User: How does a small protein grip a site where an exposed strand edge lies among positive and negative side chains? The target is a DUF2314 domain-containing protein from Pseudomonadota, and the binder is a 76-residue minibinder.

Target: MSLAELKTDGWELEDGEARHAEAPTTFEIPPAVERNSLQPGQIVKLMFRIALSDANGEESEHTERMWVIVGGRVGTFYVGTLDNDAGCTNEFKAGLKVVFAPRHVIQIWRES

Starting binder: QLFLPNAPYSYARLGPDFDVITLPPDASQAEIDAAEAEFRRLLAARGVPDDVQVHEIEVTRDGRTYTYLIFRRRPR

Backbone model:
């Protein structure tokens, strides 16, 4: 079980901890204790970096922030399922299995 | 067109199917969430169903990060 890699899988998750470290006042993430103690059924936002090619072979990358339903934890990873269809491509549909680490979590869904 | 005098974002309509709002560069998740909630209220006030799909797209350009919220109206 491994993280998706952009070059081989066409997508990867962006590191939320790294993004926070670069811009701590404008890119906030949940505390590490919360990101490390997720339970099945919780919903988290992850950043999907997706490689796209146009008809001319021109490459681009789009990042889409999407909700993932936490399924379980195996070792240092979580496994979850995508909760919505992506807007930038038809390749990402609700139900897609997603492997992620605590560092990838940028938001935890909270009912208000 | 929608009137947005105090909105923290700009607005554009893309054809019949999409409303797009663009946040200021480097917007926080809290600012993004607030913009989404405000825009949904504006849509509801104009009779648009509140179950509209939204996609949160990030684009980096010239060292700045822009967030687009794309509200997709479903064809019947």
């Amino acid at each position: 079980m491994s993280l998706a890699e952009l070059k081989t899988d066409g997508w990867e998750l962006e590191d939320g901890e790294a993004r926070h470290a670069e811009a701590p006042t404008t890119f906030e993430i949940p505390p590490a204790v919360e990101r490390n103690s997720l339970q099945p059924g919780q919903i988290v936002k992850l950043m999907f970096r997706i490689a796209l090619s146009d008809a001319n072979g021109e490459e681009s990358e789009h990042t889409e922030r999407m909700w993932v339903i936490v399924g379980g934890r195996v070792g240092t990873f979580y496994v979850g399922t995508l909760d919505n269809d992506a807007g930038c491509t038809n390749e990402f549909k609700a139900g897609l299995k997603v492997v992620f680490a605590p560092r990838h979590v940028i938001q935890i869904w909270r009912e208000s | 067109q929608l009137f947005l005098p105090n909105a923290p974002y700009s607005y554009a309509r893309l054809g019949p199917d999409f409303d797009v709002i663009t946040l200021p560069p480097d917007a926080s998740q809290a600012e993004i969430d607030a913009a989404e909630a405000e825009f949904r209220r504006l849509l509801a006030a104009r009779g648009v169903p509140d179950d509209v799909q939204v996609h949160e797209i990030e684009v980096t350009r010239d060292g700045r990060t822009y967030t687009y919220l794309i509200f997709r109206r479903r064809p019947r």

Expert: It must satisfy backbone hydrogen bonds and charges together. Initially, the binder's third strand pairs with target Thr63 and Arg65, while its first helix reaches target Gln107. Nothing here is measured: structures and binding outcomes all come from computation.

User: Binder Glu58 salt-bridges target Arg19 and Arg65, near target Glu14; binder Thr65 grazes that Arg19. Would E58Y/T65D hurt binding?

Expert: Yes, it's predicted to hurt badly. No reliable pose emerges, perhaps because Glu58's salt bridges are gone.

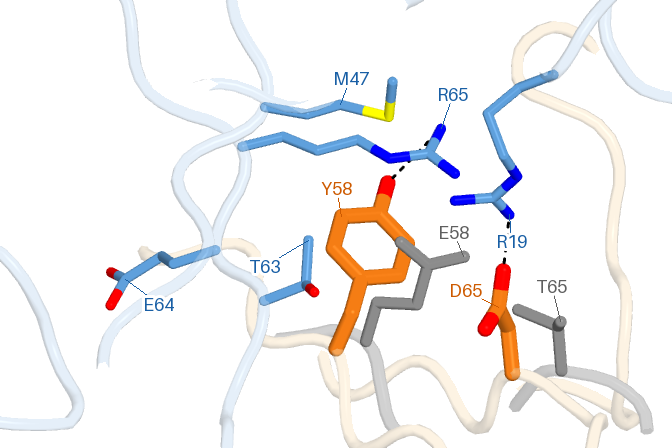
E58Y/T65D near target Arg19 and Arg65, with old side chains gray, new ones orange and target residues blue. Each close-up shows one of several predicted models, with close polar atoms joined by dashes; the text follows the consensus of the predictions, so the two can differ.

User: E58K reverses the charge facing those arginines. Which binds more tightly, this candidate or the start?

Expert: The start, by a wide predicted margin. The placement becomes uncertain, and lysine probably repels both arginines.

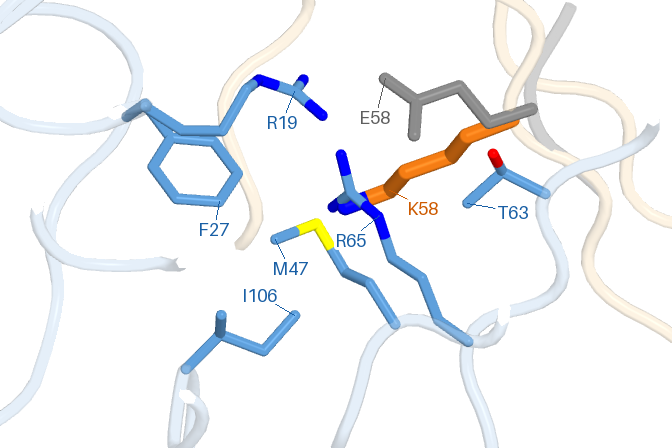
E58K overlaid on the starting pose, near target Arg19 and Arg65.

User: Binder Gln29 hydrogen-bonds to target Arg65 and touches target Gln107; binder Val52 has no steady contact. With Glu58 also replaced, is Q29N/V52A/E58Y better, worse or tied?

Expert: Far worse in the prediction, with no dependable pose. The mutations can't be separated, though the arginines again lose an acid.

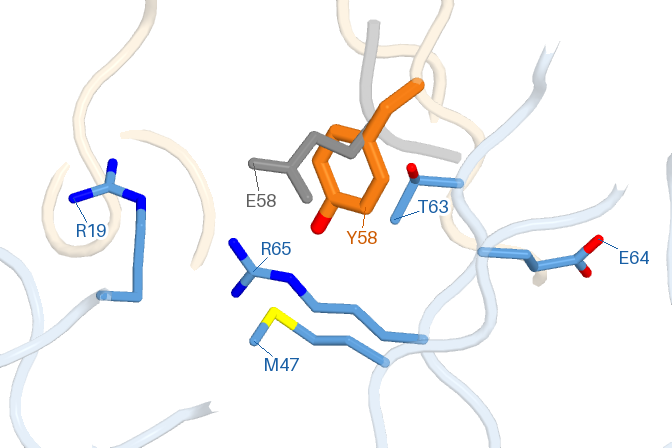
E58Y beside target Arg19, Met47 and Arg65.

User: Binder Thr67 makes no lasting contact. Is binding worse or better with Q29N/E58Y/T67D?

Expert: Worse, as modelled, and the pose is unresolved. The added aspartate apparently doesn't make up for Glu58.

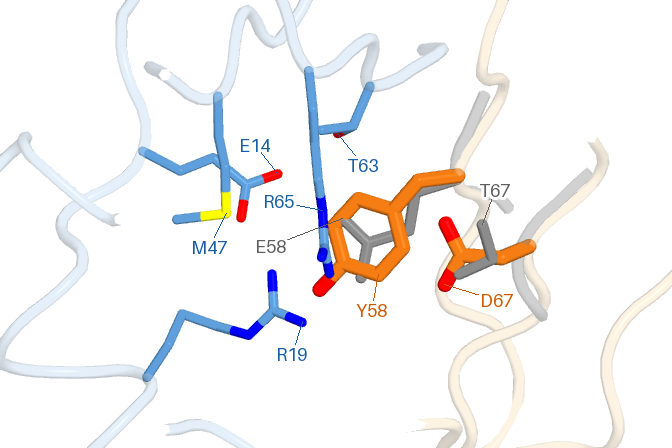
E58Y and T67D on the starting pose, near target Arg19 and Arg65.

User: Binder His55 rests on target Gly87 and hydrogen-bonds to its backbone; binder Pro8 and Ser10 have no steady contacts. How does P8S/S10D/H55G change binding?

Expert: It sharply erodes predicted binding, leaving no trustworthy pose. Glycine removes the histidine ring and may loosen the strand, but the other mutations could contribute.

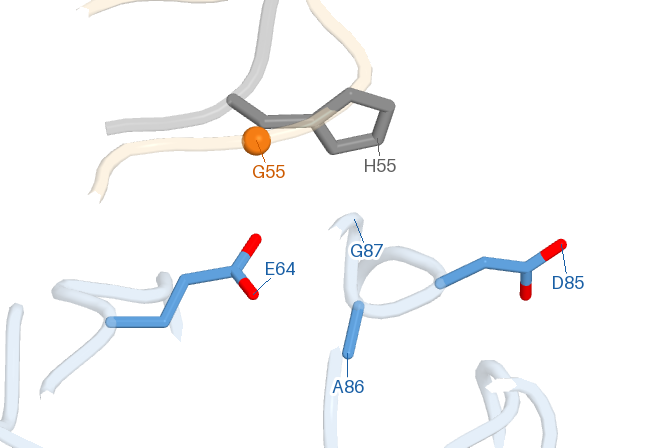
H55G superimposed on the starting pose, near target Ala86 and Gly87.

User: Does E58Y alone, replacing the acid between the arginines, enhance affinity?

Expert: No, predicted affinity is greatly diminished, with no settled pose. This mutation suffices to spoil the starting interface, plausibly by leaving positive charge unpaired.

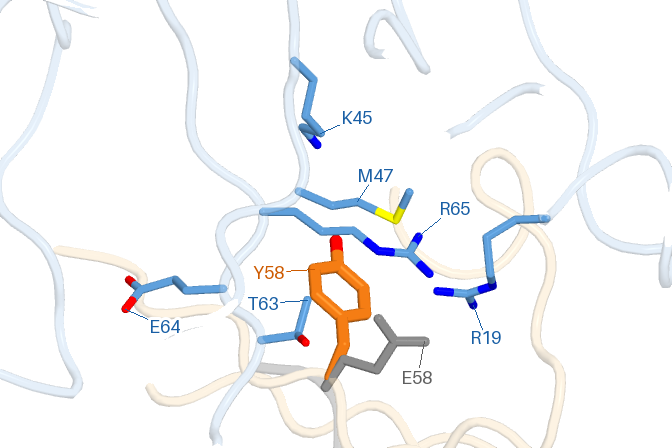
E58Y on the starting pose, near target Arg19, Thr63 and Arg65.

User: Would E58V, swapping the same salt bridges for a strand-favoring side chain, hurt?

Expert: Yes, it's expected to hurt severely. No convincing pose forms, suggesting that strand preference can't replace the charge pairing.

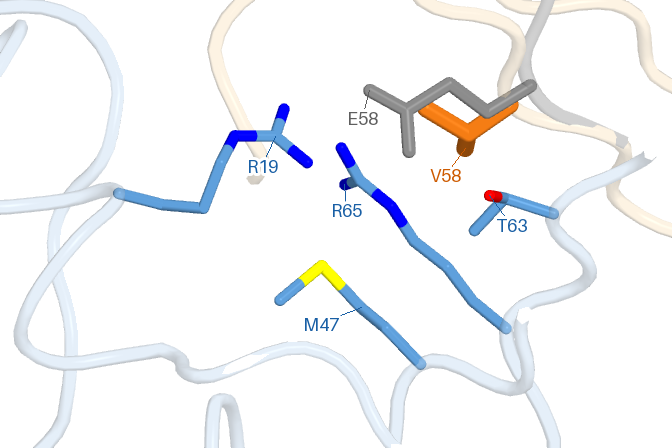
E58V overlaid on the starting pose, beside target Arg19 and Arg65.

User: Q29N/T67D shortens the binder amide contacting target Arg65 and Gln107, and acidifies a position without steady contacts. Does it or the start bind more tightly?

Expert: The candidate, by prediction, so it becomes the current lead. Binder Asn29 hydrogen-bonds to target Arg65 and the backbones of Thr26 and Glu28, and lies against Phe27. Binder Asp67 salt-bridges target Arg65, while binder Glu56 loses its own bridge there. Either mutation could drive the gain.

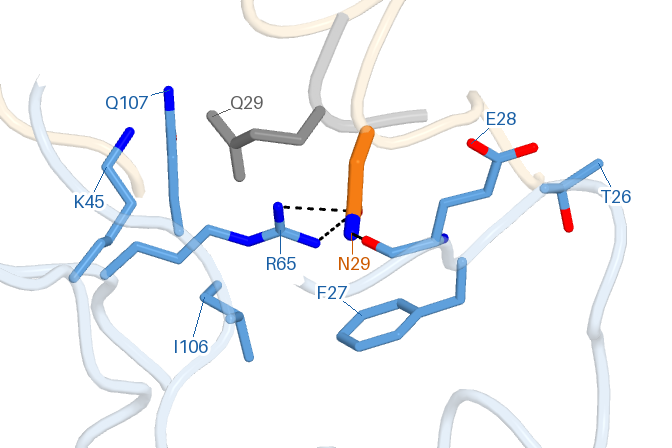
Q29N among target Thr26, Phe27, Glu28 and Arg65.

User: Binder Thr65 only brushes target Arg19. Is T65D better, worse or tied against the current lead?

Expert: A predicted tie, so it isn't kept. Asp65 salt-bridges target Arg19, perhaps adding little because binder Glu58 already does so.

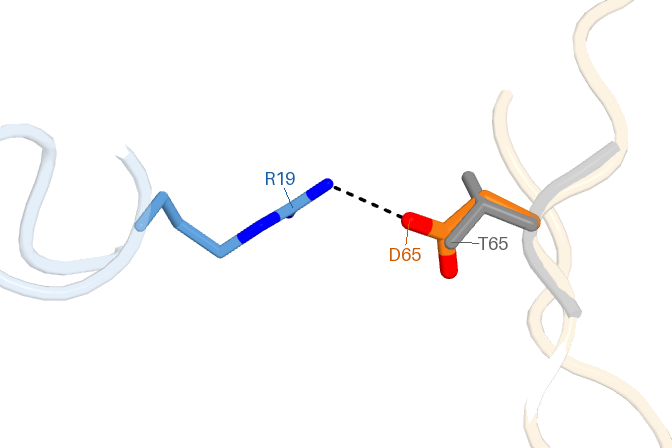
T65D beside target Arg19.

User: Binder Asn29 holds the target's Thr26–Glu28 loop; binder Glu56 salt-bridges target Lys45 and pairs with Arg65's backbone. Is binding worse or better with N29Q/E56Q?

Expert: Much worse, computationally, without a credible pose. The longer amide may fit the loop poorly, and Gln56 cannot form a salt bridge.

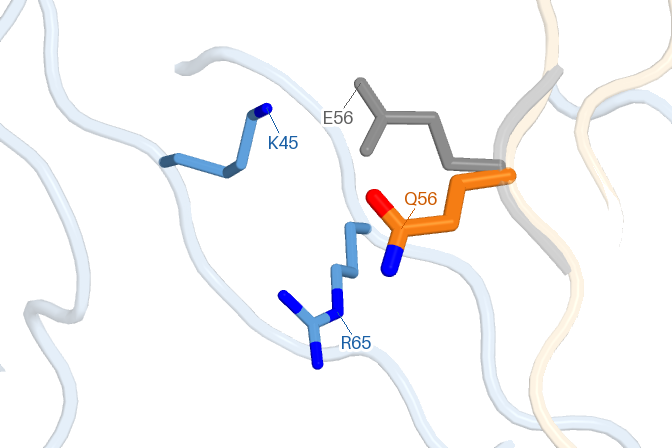
E56Q placed on the current lead's pose, near target Lys45 and Arg65.

User: Binder Asp33 skims target Lys45 and Gln107, and Glu56 bridges to that lysine. What does D33S/E56D do?

Expert: It leaves predicted binding about as is, and isn't adopted. Binder Ser33 hydrogen-bonds to target Gln107, while Asp56 bridges to target Arg65 instead of Lys45. Retaining an acid probably makes this tolerable.

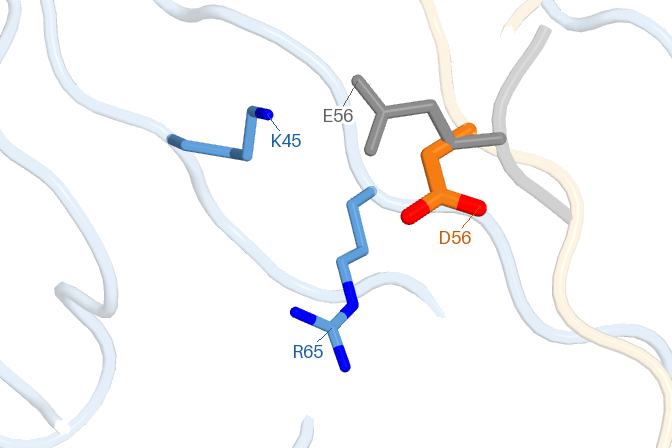
E56D near target Lys45 and Arg65.

User: N29H/E56N/T65V alters the binder's contacts with the Thr26–Glu28 loop, Lys45 and Arg19. Is affinity enhanced?

Expert: No, it's computed to fall steeply, and the pose is uncertain. Neutralizing position 56 is a suspect, as is histidine's bulk at 29.

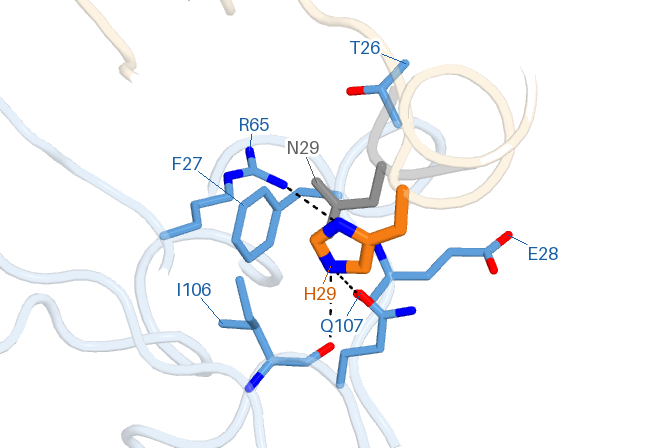
N29H beside target Thr26, Phe27 and Glu28.

User: Binder Glu58 still bridges both target arginines, Thr65 grazes Arg19, and Phe71 has no steady contact. Would E58Y/T65D/F71W hurt?

Expert: No, it should actually help, and this becomes the current lead. The pose shifts. Binder Tyr58 keeps the backbone pairing with target Thr63, hydrogen-bonds to Glu14 and packs against Met47, Glu64 and Arg65. Binder Asp65 bridges both arginines and touches target Phe27, while binder Asn29 moves toward target Ile106 and Gln107.

Tyrosine fares poorly with only Asp65 or only Asp67, so together they may free position 58 from pairing charges. Trp71 makes no steady contact, but an indirect contribution can't be excluded.

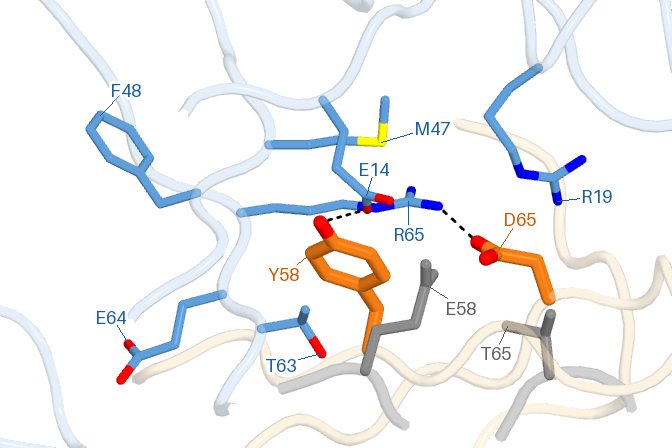
E58Y/T65D among target Glu14, Arg19, Met47 and Arg65.

User: Binder Glu56 now salt-bridges target Lys45 and Arg65; binder Arg64 has no steady partner. Which binds more tightly, E56R/R64Q or the current lead?

Expert: The current lead, by far, in the predictions. The candidate finds no reliable placement, probably because Arg56 faces two positive charges.

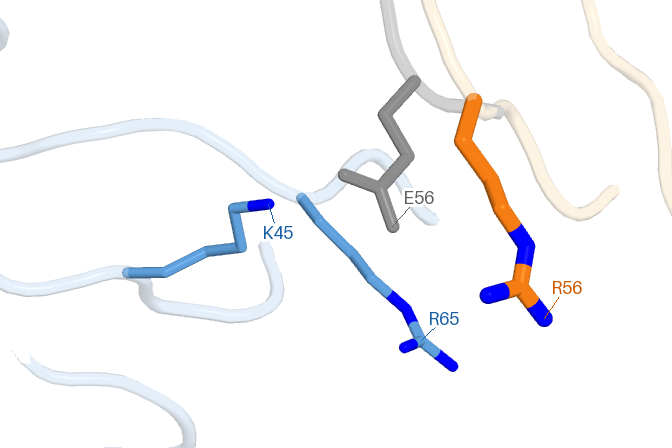
E56R near target Lys45 and Arg65.

User: Binder Asn29 hydrogen-bonds to target Ile106's backbone, Asp33 to Gln107, and Tyr58 to Glu14. Is N29G/D33I/Y58F better, worse or tied?

Expert: Far worse, as computed, with no dependable pose. Each mutation removes a hydrogen-bonding group, so none can be singled out.

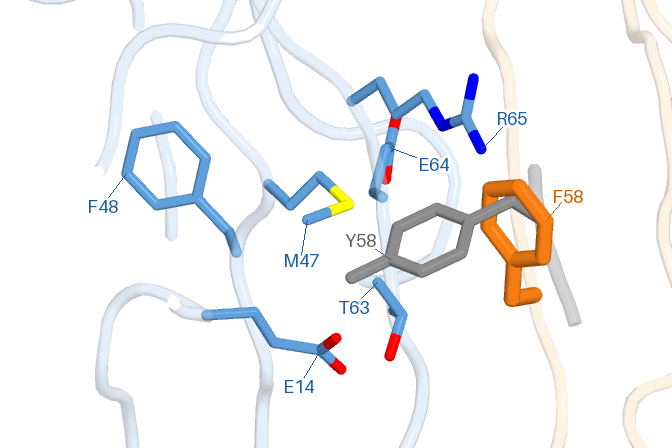
Y58F near target Glu14, Met47 and Arg65.

User: N29Q/Y58E restores the original residues where the binder meets target Ile106, Glu14 and Met47. Is binding worse or better?

Expert: It's predicted to be much worse. Binder Gln29 hydrogen-bonds to target Arg65 instead of Ile106. Glu58 regains both arginine bridges but sits near target Glu14 and lacks tyrosine's broad packing. With aspartates nearby, another acid may just crowd negative charge.

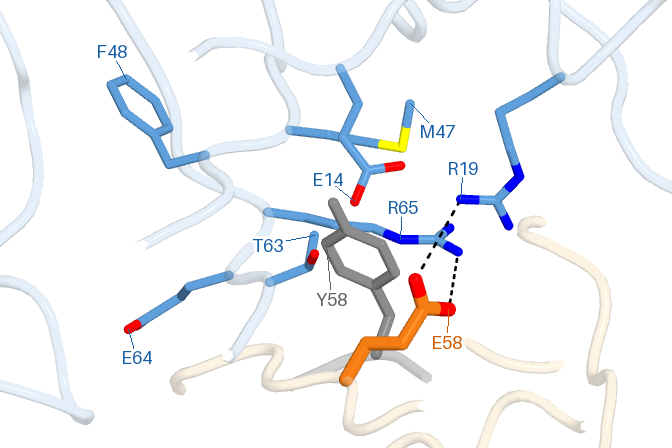
Y58E among target Glu14, Arg19, Met47 and Arg65.

User: Binder Leu69 has no steady target contact. How does L69F change binding?

Expert: It boosts predicted binding and becomes the current lead. Phe69 makes no steady contact either. Binder His55 gains packing against target Ala86, and binder Gly63's backbone hydrogen-bonds to target Arg19, while Asp65 loses its bridge to target Arg65. These contacts don't clearly explain the gain; altered packing within the binder might.

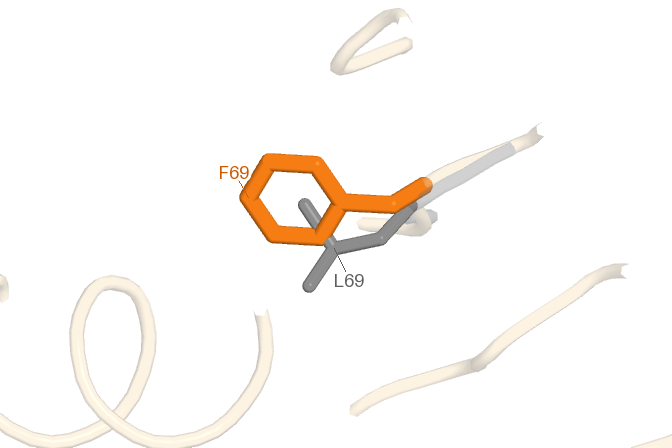
L69F, with no target residue close enough to draw.

User: Binder Asp67 salt-bridges target Arg65, and binder Arg74 hydrogen-bonds to target Gly87's backbone. Does D67K/R74K enhance affinity?

Expert: No, modelled affinity is greatly diminished. The pose shifts, Lys67 has no steady partner, and Lys74 hydrogen-bonds to target Asn90 instead. Reversing the charge beside target Arg65 is the likelier cause, though it isn't isolated.

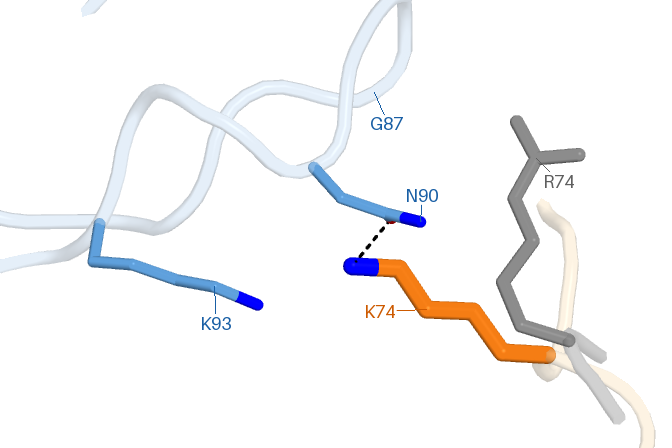
R74K near target Gly87, Asn90 and Lys93.

User: Which design is best overall?

Expert: The one carrying Q29N/E58Y/T65D/T67D/L69F/F71W, which is predicted to bind far better than the start, with a confidently modelled interface.

Final binder: QLFLPNAPYSYARLGPDFDVITLPPDASNAEIDAAEAEFRRLLAARGVPDDVQVHEIYVTRDGRDYDYFIWRRRPR

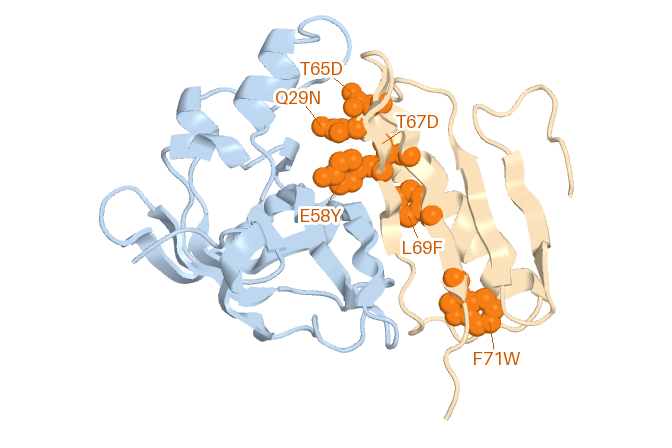
The final complex, with the target pale blue, the binder pale orange and mutated side chains as orange spheres.

User: What does this target want from a binder?

Expert: The predictions favor a strand pairing with target Thr63 and Arg65 through binder positions 58 and 56, supported by acids: position 56 for target Lys45 and Arg65, Asp65 for target Arg19, and Asp67 for target Arg65. With those in place, the favored designs use Tyr58 to pack against target Met47 and hydrogen-bond to Glu14.

At the edges, they keep small polar Asn29 near target Ile106, a hydrogen-bonding side chain at 33 for target Gln107, and Gln53, His55 and Arg74 along the target's Asn84–Gly87 loop. Phe69 seems to help indirectly, while Trp71's role is unresolved.

The predictions argue against positive charges at binder positions 56, 58 or 67, against neutralizing 56, and against removing Glu58 before other acids cover both target arginines.